The starting design is an antibody Fv that sits against a largely helical face of a Rieske domain-containing protein from Streptomyces. All structures and binding outcomes here are computed, and none has been checked by experiment.

Target: MDQLLTTARTVRGYLTELLGPVEGARIDALLAGALARAAAGEDVGEEVAAVLGQRPDVLSLATSILADPDHRPPQVRAAWLSGDGEPVDAHRFVCAEGDYIWYRLDIGQRAPRCPTHGSVLVADGGTA

Starting design: VH: QVQLQESGPGLVKPSQTLSLTCSFSGFSLNTPFMKVGWIRQPSGKGLEWLAYIDYDGYTDYNPSLKSRLTISKDTSKNQVSLKITSVTAADTAVYFCARDRGPGFSYWGQGTLVTVSS VL: DIQMTQSTSSLSASVGDRVTITCRASQRIDVYLAWYQQKPGKAVKLLIYYALSLRSGVPSRFSGSGSGTDYTLTISSLQQEDFATYFCQQGYSPPLTFGQGTKLEIK

Predicted starting complex, target first:
């Protein structure tokens, strides 16, 4: 159950790249609405599954994240296995409101703001 | 609790219209992305999808049977109905209704047997 | 139409065994695949959706895998209640289609 919501939070950062700005924003709004209701205690699992399955490119990414032991997207795994990739403790950034997860692919990237809250993302690295 | 139950005539003569009703509780077909569909299973055979209707009123039909099928809903009564015209012995099967709000039919009725016989 | 083939119609196993049931699609279905369990006198149960996602309340001994055209359902340690018929179903493109079923029987 939590794995599906974690996947939804992670997928949001790739929607524009996968679908373009218009369709990406449409799918993001559906995920954001469901995640907000989950934070209010609603069971949104079936709804999130429905949204993730609307576009094959999104579903392919979602299933890759679900299959990973650490629920990391394949873009992150590929980047971190490159010859220049070293383990870095602060690769993962989250919205404090719990609705968005973003991964830094290289040291020069700046974290975006949460697309729902406009907040600065908090590093969520290295801790158990 | 989510429950679905099929009701139908049991026995239908060839060339007649078969009418089935799915009555359900524990959810509303007005819920976004909700679908209710019909699947049938001839004795000792596999499952065959027939049709579904969704929360928005969109319908989709198995193309091999489309000319004989009509699916409809009554959201206020929590019912979905299926009609199959011009039945033959090939339409003898157990008929299931099932709901899907996600990637599959998450809840099924117990099924109702319909026999087409003269 | 997308044909779903379960090459094994019947499979014998003992309690505690690891069991694998396979399903092949006639074209790529991009993980739009579900697994169902059917027992006489009981409602059909959805076990796995999107090829590998376990439905809430389904025991963790069940798992799904696969991509493209080839998919598997695995039961890691078979229990008495797992003897049933298992069907795969593609949700990629209408008409929605099911495999013929694999009946899992006690050895």

Residues are numbered sequentially along each chain, and those without a VH or VL label belong to the target. CDR-H3 gathers around Glu46: VH Arg99 forms a salt bridge with it, VH Ser106 hydrogen-bonds to it, and VH Arg101 lies against it and Glu47. Nearby, VH Pro103 rests on Ala49, while VH Phe33 in CDR-H1 covers Ala50, Val51 and Gln54. VL Tyr32 and VL Tyr50 hydrogen-bond to the target backbone and, with VL Val31, close around Leu59. Each candidate is made from and compared with the working design, the best one so far.

VH Arg101Lys sharply reduces predicted binding. The arginine lies along Glu46 and Glu47, whereas the lysine variant cannot be placed reliably on the target. Lysine keeps the positive charge, so the broad, flat guanidinium group may matter more here than charge alone.

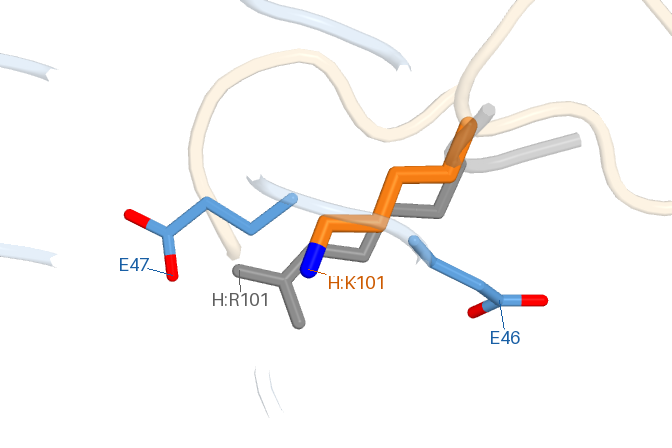
VH Arg101Lys is overlaid on the earlier pose beside Glu46 and Glu47, with the old side chain gray, the new one orange and target residues blue. These views use one predicted model apiece and draw its polar contacts as dashes; a bond that most other predictions lack is treated as absent in the text.

With VH Gly102Tyr, the modelled interface deteriorates severely. This CDR-H3 glycine has no lasting contact with the target, yet replacing it leaves the binding geometry uncertain. The loop may need glycine's backbone freedom, or it may have no room for a ring.

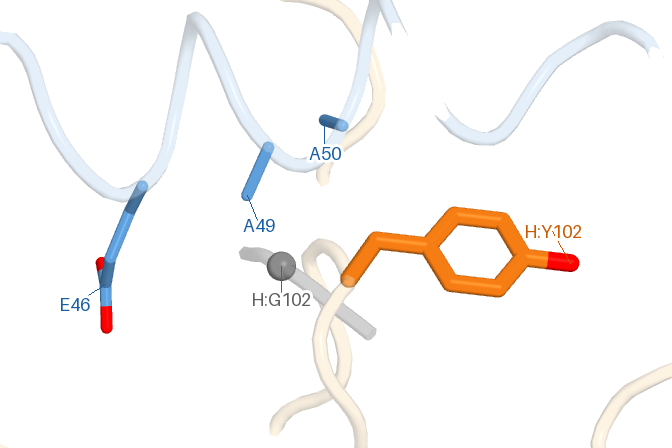
VH Gly102Tyr is shown with Glu46, Ala49 and Ala50.

VL Arg55Gln is predicted to improve binding and enters the working design. Neither side chain at this CDR-L2 position makes steady contact with the target. Elsewhere, VH Arg101 gains a salt bridge to Glu46, which could account for the improvement, although the contacts do not show how the swap would cause it.

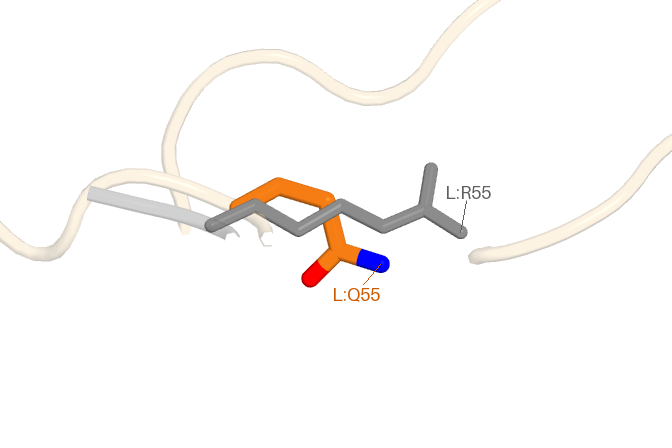
VL Arg55Gln is shown with no target residue near enough to draw.

The next candidate, VL Leu52Arg, greatly impairs predicted binding. The CDR-L2 leucine only grazes Thr63 and Leu66, but with arginine the model finds no convincing complex. A long, charged side chain is plausibly a poor neighbour for this partly nonpolar stretch of helix.

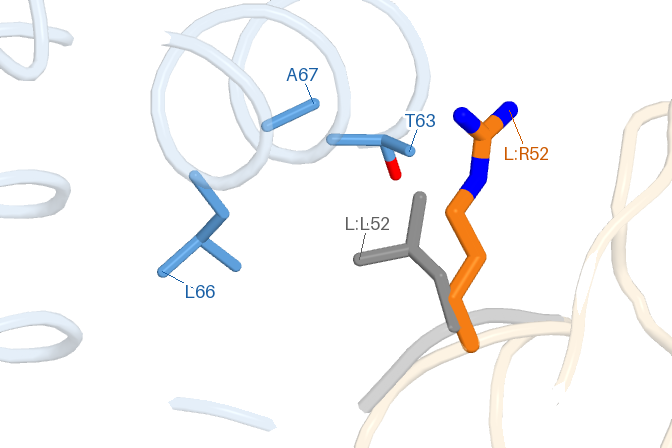
VL Leu52Arg appears beside Thr63, Leu66 and Ala67.

After VL Ser53Thr, predicted binding is essentially unchanged, and the working design keeps serine. Both residues make only glancing contact with Leu66 from CDR-L2. An extra methyl group apparently adds too little reach to matter.

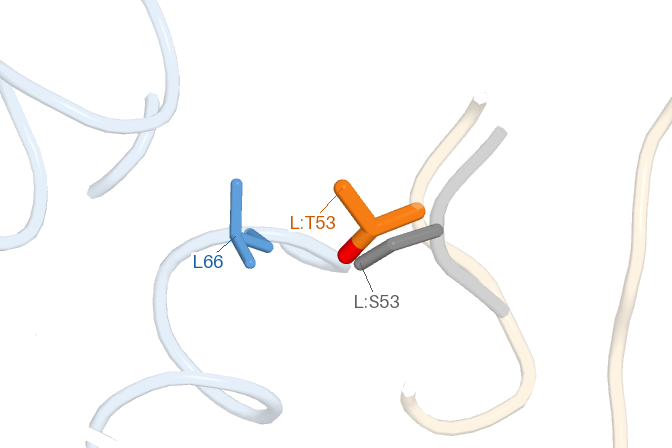
VL Ser53Thr is shown next to Leu66.

VL Val31Gly + VL Tyr49Thr makes the modelled interface far worse. The CDR-L1 valine sits against Leu59 and Thr63, and the framework tyrosine brushes Leu4 and Ala49. With both shortened, the Fv has no dependable placement. Each swap removes nonpolar surface, and glycine may also loosen its loop, but their effects cannot be separated.

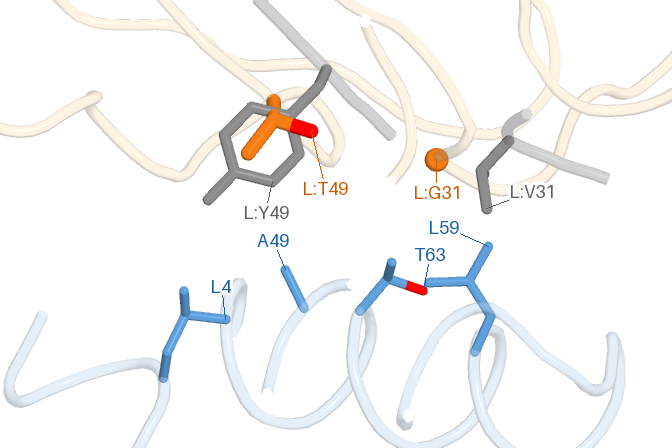
VL Val31Gly + VL Tyr49Thr is shown with Leu4, Ala49, Leu59 and Thr63.

VL Asp30Leu is predicted to impair binding severely. The aspartate lies at the edge of the interface in CDR-L1, just reaching Pro56 and Leu59. Leucine might seem to suit those nonpolar neighbours, yet no well-defined complex results. Such light contacts do not explain the loss; the aspartate may instead support the loop's shape or favor an exposed position.

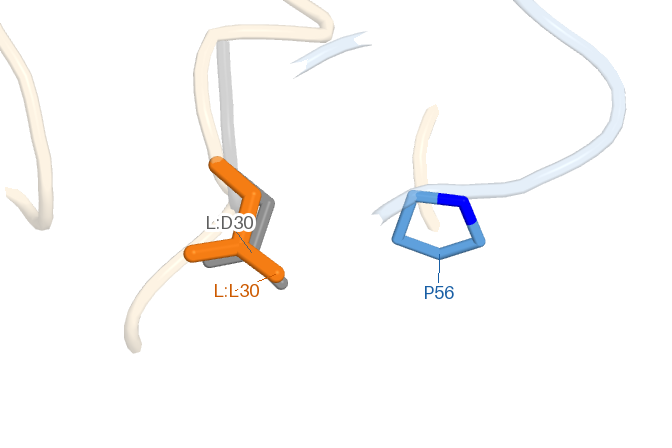
VL Asp30Leu is overlaid on the earlier pose near Pro56.

Predicted binding falls steeply with VH Arg99Asn + VH Arg101Tyr. In the working design both arginines form salt bridges with Glu46, and VH Arg101 also lies against Glu47. The candidate removes both charges, and its position on the target becomes uncertain. Leaving the acidic patch without these partners is a likely cause, though neither swap can be blamed individually.

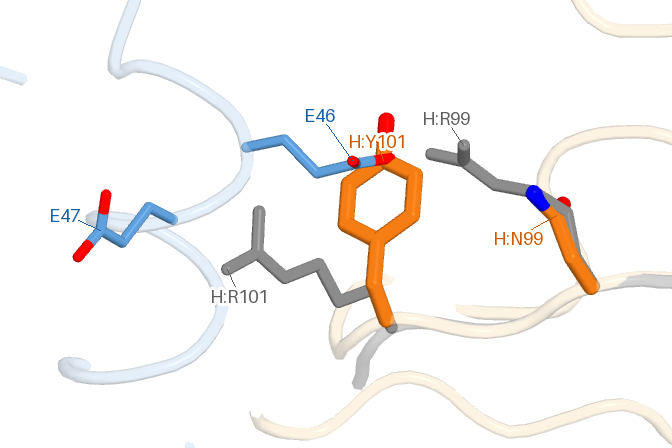
VH Arg99Asn + VH Arg101Tyr is laid onto the earlier pose beside Glu46 and Glu47.

For VH Phe33Ile, predicted binding is much reduced. The ring covers Ala50 and Gln54 in the working design, while isoleucine yields no trustworthy arrangement. Alanine's small side chain leaves the helix surface open to a flat ring, and a shorter, branched residue probably cannot cover it in the same way.

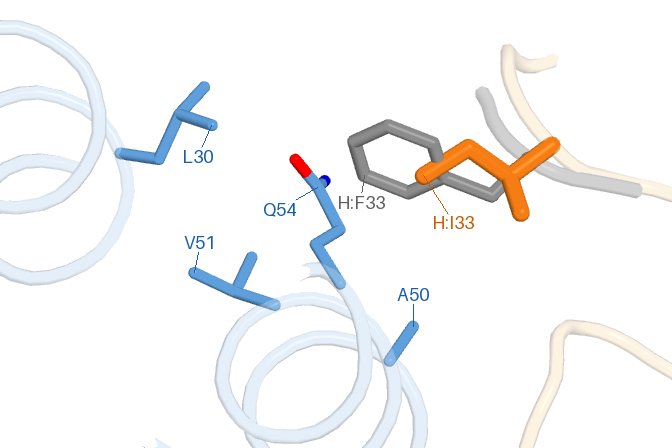
VH Phe33Ile is shown among target residues Leu30, Ala50, Val51 and Gln54.

VL Tyr50Pro causes a large deterioration in the modelled interface. This CDR-L2 tyrosine hydrogen-bonds to the Ala49 backbone and nestles against Ala49, Gly53 and Leu59. The proline variant has no clear binding mode. Proline offers neither an aromatic face nor a hydroxyl, and it may distort the loop as well.

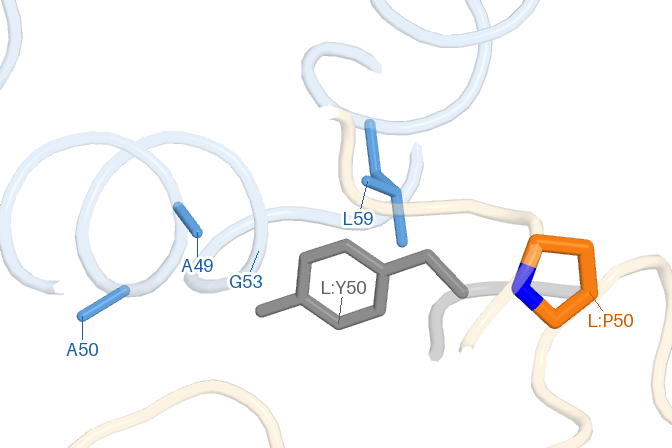
VL Tyr50Pro is overlaid on the earlier pose with Ala49, Ala50, Gly53 and Leu59.

Combining VH Arg99Tyr + VL Val31Leu strongly reduces predicted binding. One swap removes a charge paired with Glu46, and the other enlarges a side chain fitted against Leu59 and Thr63. The resulting complex is too uncertain to read contacts from, and either change could be responsible.

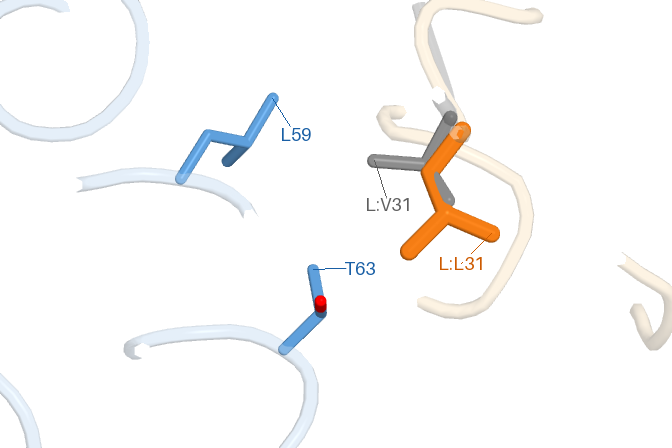
The VL Val31Leu swap is laid onto the earlier pose beside Leu59 and Thr63.

With VL Tyr50Asp, predicted binding is far weaker. The ring that spans Ala49, Gly53 and Leu59 is gone, and the model cannot settle on a placement. Aspartate is probably too short for the backbone hydrogen bond and brings charge to a nonpolar patch. Taken with the proline result, this suggests that the position depends on tyrosine's size and chemistry.

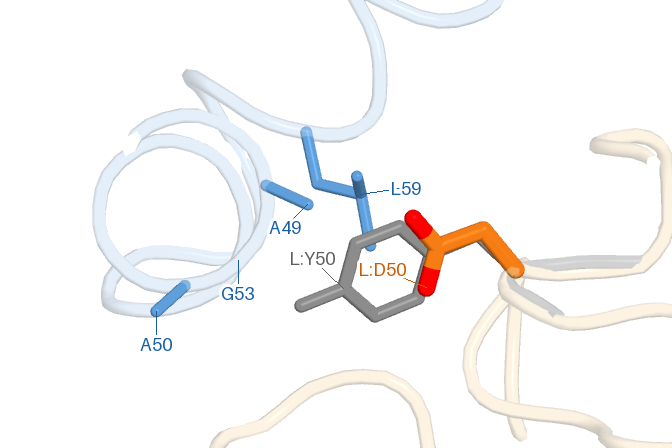
VL Tyr50Asp is superimposed on the earlier pose near Ala49, Ala50, Gly53 and Leu59.

VH Arg101Trp leaves predicted binding about the same and is not carried forward. Tryptophan gives up the Glu46 salt bridge but still lies against Glu46 and Glu47, and it also reaches Ala50. VH Phe33 trades its contact with Ala50 for one with target Leu30, and VL Tyr49 settles against Ala49. Added packing seems to offset the lost charge. Since tryptophan is tolerated and lysine is not, a broad, planar group may be what this position needs.

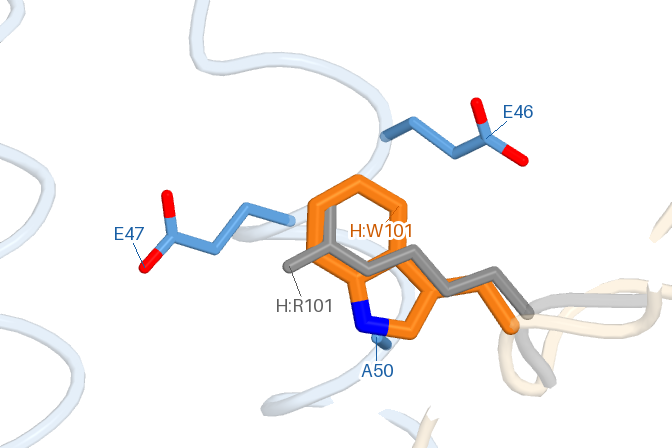
VH Arg101Trp is shown against Glu46, Glu47 and Ala50.

With VH Pro103Met + VL Ser53Phe, the modelled interface improves, and both swaps join the working design. Methionine keeps proline's contact with Ala49 and extends to Glu46. Where serine only skimmed Leu66, phenylalanine lies against Leu4, Thr7, Ala62 and Leu66, a mostly nonpolar patch that threonine was apparently too small to cover. VL Leu52 also comes to rest on Ala67, while VH Phe33 loses Gln54 and VH Arg101 loses its salt bridge to Glu46. The wider packing appears to outweigh those losses, but neither swap is tested alone, so the credit belongs to the pair.

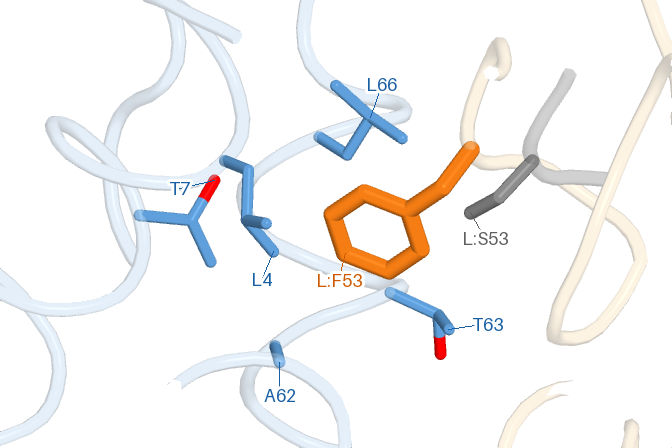
The VL Ser53Phe swap is shown with Leu4, Thr7, Ala62, Thr63 and Leu66.

VL Gln55Arg, which restores the starting residue, improves predicted binding and is kept. The position still has no steady contact with the target, but VH Phe33 picks up Val51 and VH Met103 reaches Gly45. The opposite swap was favored in the earlier background, so any effect is probably indirect and dependent on context. The contacts establish no general preference for either residue.

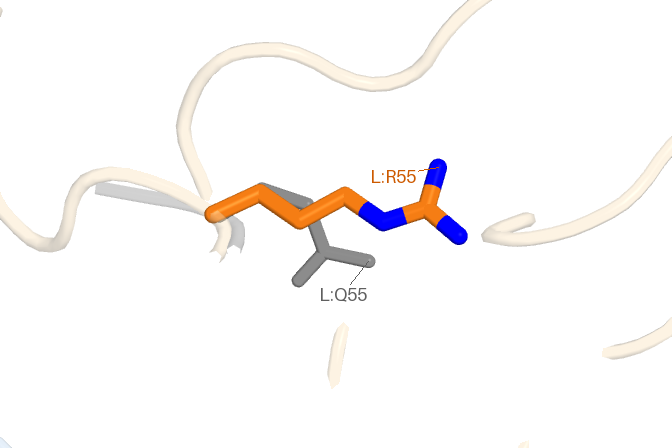
VL Gln55Arg is shown with no target residue within drawing range.

VL Tyr32Phe is predicted to impair binding, so tyrosine stays. In CDR-L1 the tyrosine hydrogen-bonds to the Gly53 backbone and lies against Gly53, Pro56 and Leu59. Phenylalanine retains only the Leu59 contact, and VH Phe33 loses Val51. Because the side chains differ only by a hydroxyl, that hydrogen bond likely holds the ring in place for its other contacts.

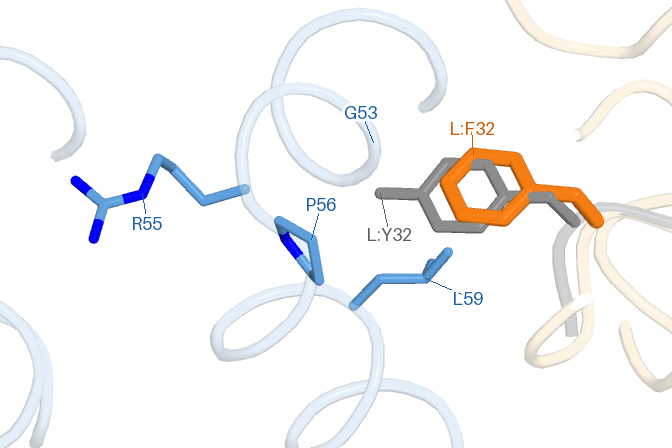
VL Tyr32Phe is shown with target residues Gly53, Arg55, Pro56 and Leu59.

The best design overall differs from the start by VH Pro103Met + VL Ser53Phe, with VL position 55 back at arginine. Its predicted binding is far better than that of the starting design, and its interface is modelled with confidence.

Final design: VH: QVQLQESGPGLVKPSQTLSLTCSFSGFSLNTPFMKVGWIRQPSGKGLEWLAYIDYDGYTDYNPSLKSRLTISKDTSKNQVSLKITSVTAADTAVYFCARDRGMGFSYWGQGTLVTVSS VL: DIQMTQSTSSLSASVGDRVTITCRASQRIDVYLAWYQQKPGKAVKLLIYYALFLRSGVPSRFSGSGSGTDYTLTISSLQQEDFATYFCQQGYSPPLTFGQGTKLEIK

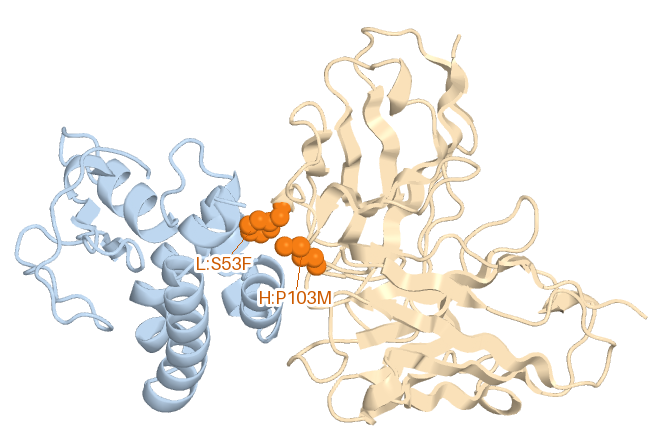
The whole final complex shows the target in pale blue and the binder in pale orange, with side chains that differ from the start as orange spheres.

The predictions favor a binder that meets the acidic Glu46 and Glu47 with charged and polar groups and covers the neighbouring helix surfaces with aromatic and other nonpolar side chains. In the final model, VH Arg99 and VH Ser106 engage Glu46, while VH Arg101 forms a salt bridge with Glu47; tryptophan is a tolerated alternative at VH position 101 in an earlier background. The middle of the site favors an aromatic ring at VH Phe33 and tyrosines at VL positions 32 and 50, whose hydroxyls can reach the target backbone. Larger nonpolar residues are favored as a pair at VH Met103, over Gly45, Glu46 and Ala49, and VL Phe53, over Leu4, Thr7 and Leu66.

The predictions argue against lysine at VH position 101, against losing the rings of VH Phe33 or VL Tyr50, and against removing the hydroxyl of VL Tyr32. They also lean toward keeping VH Arg99, VL Val31 and VL Tyr49, though that evidence comes only from paired swaps. Little direct contact does not make a position free to change: bulk at VH Gly102, leucine at VL Asp30 and arginine at VL Leu52 each carry a large cost in predicted binding.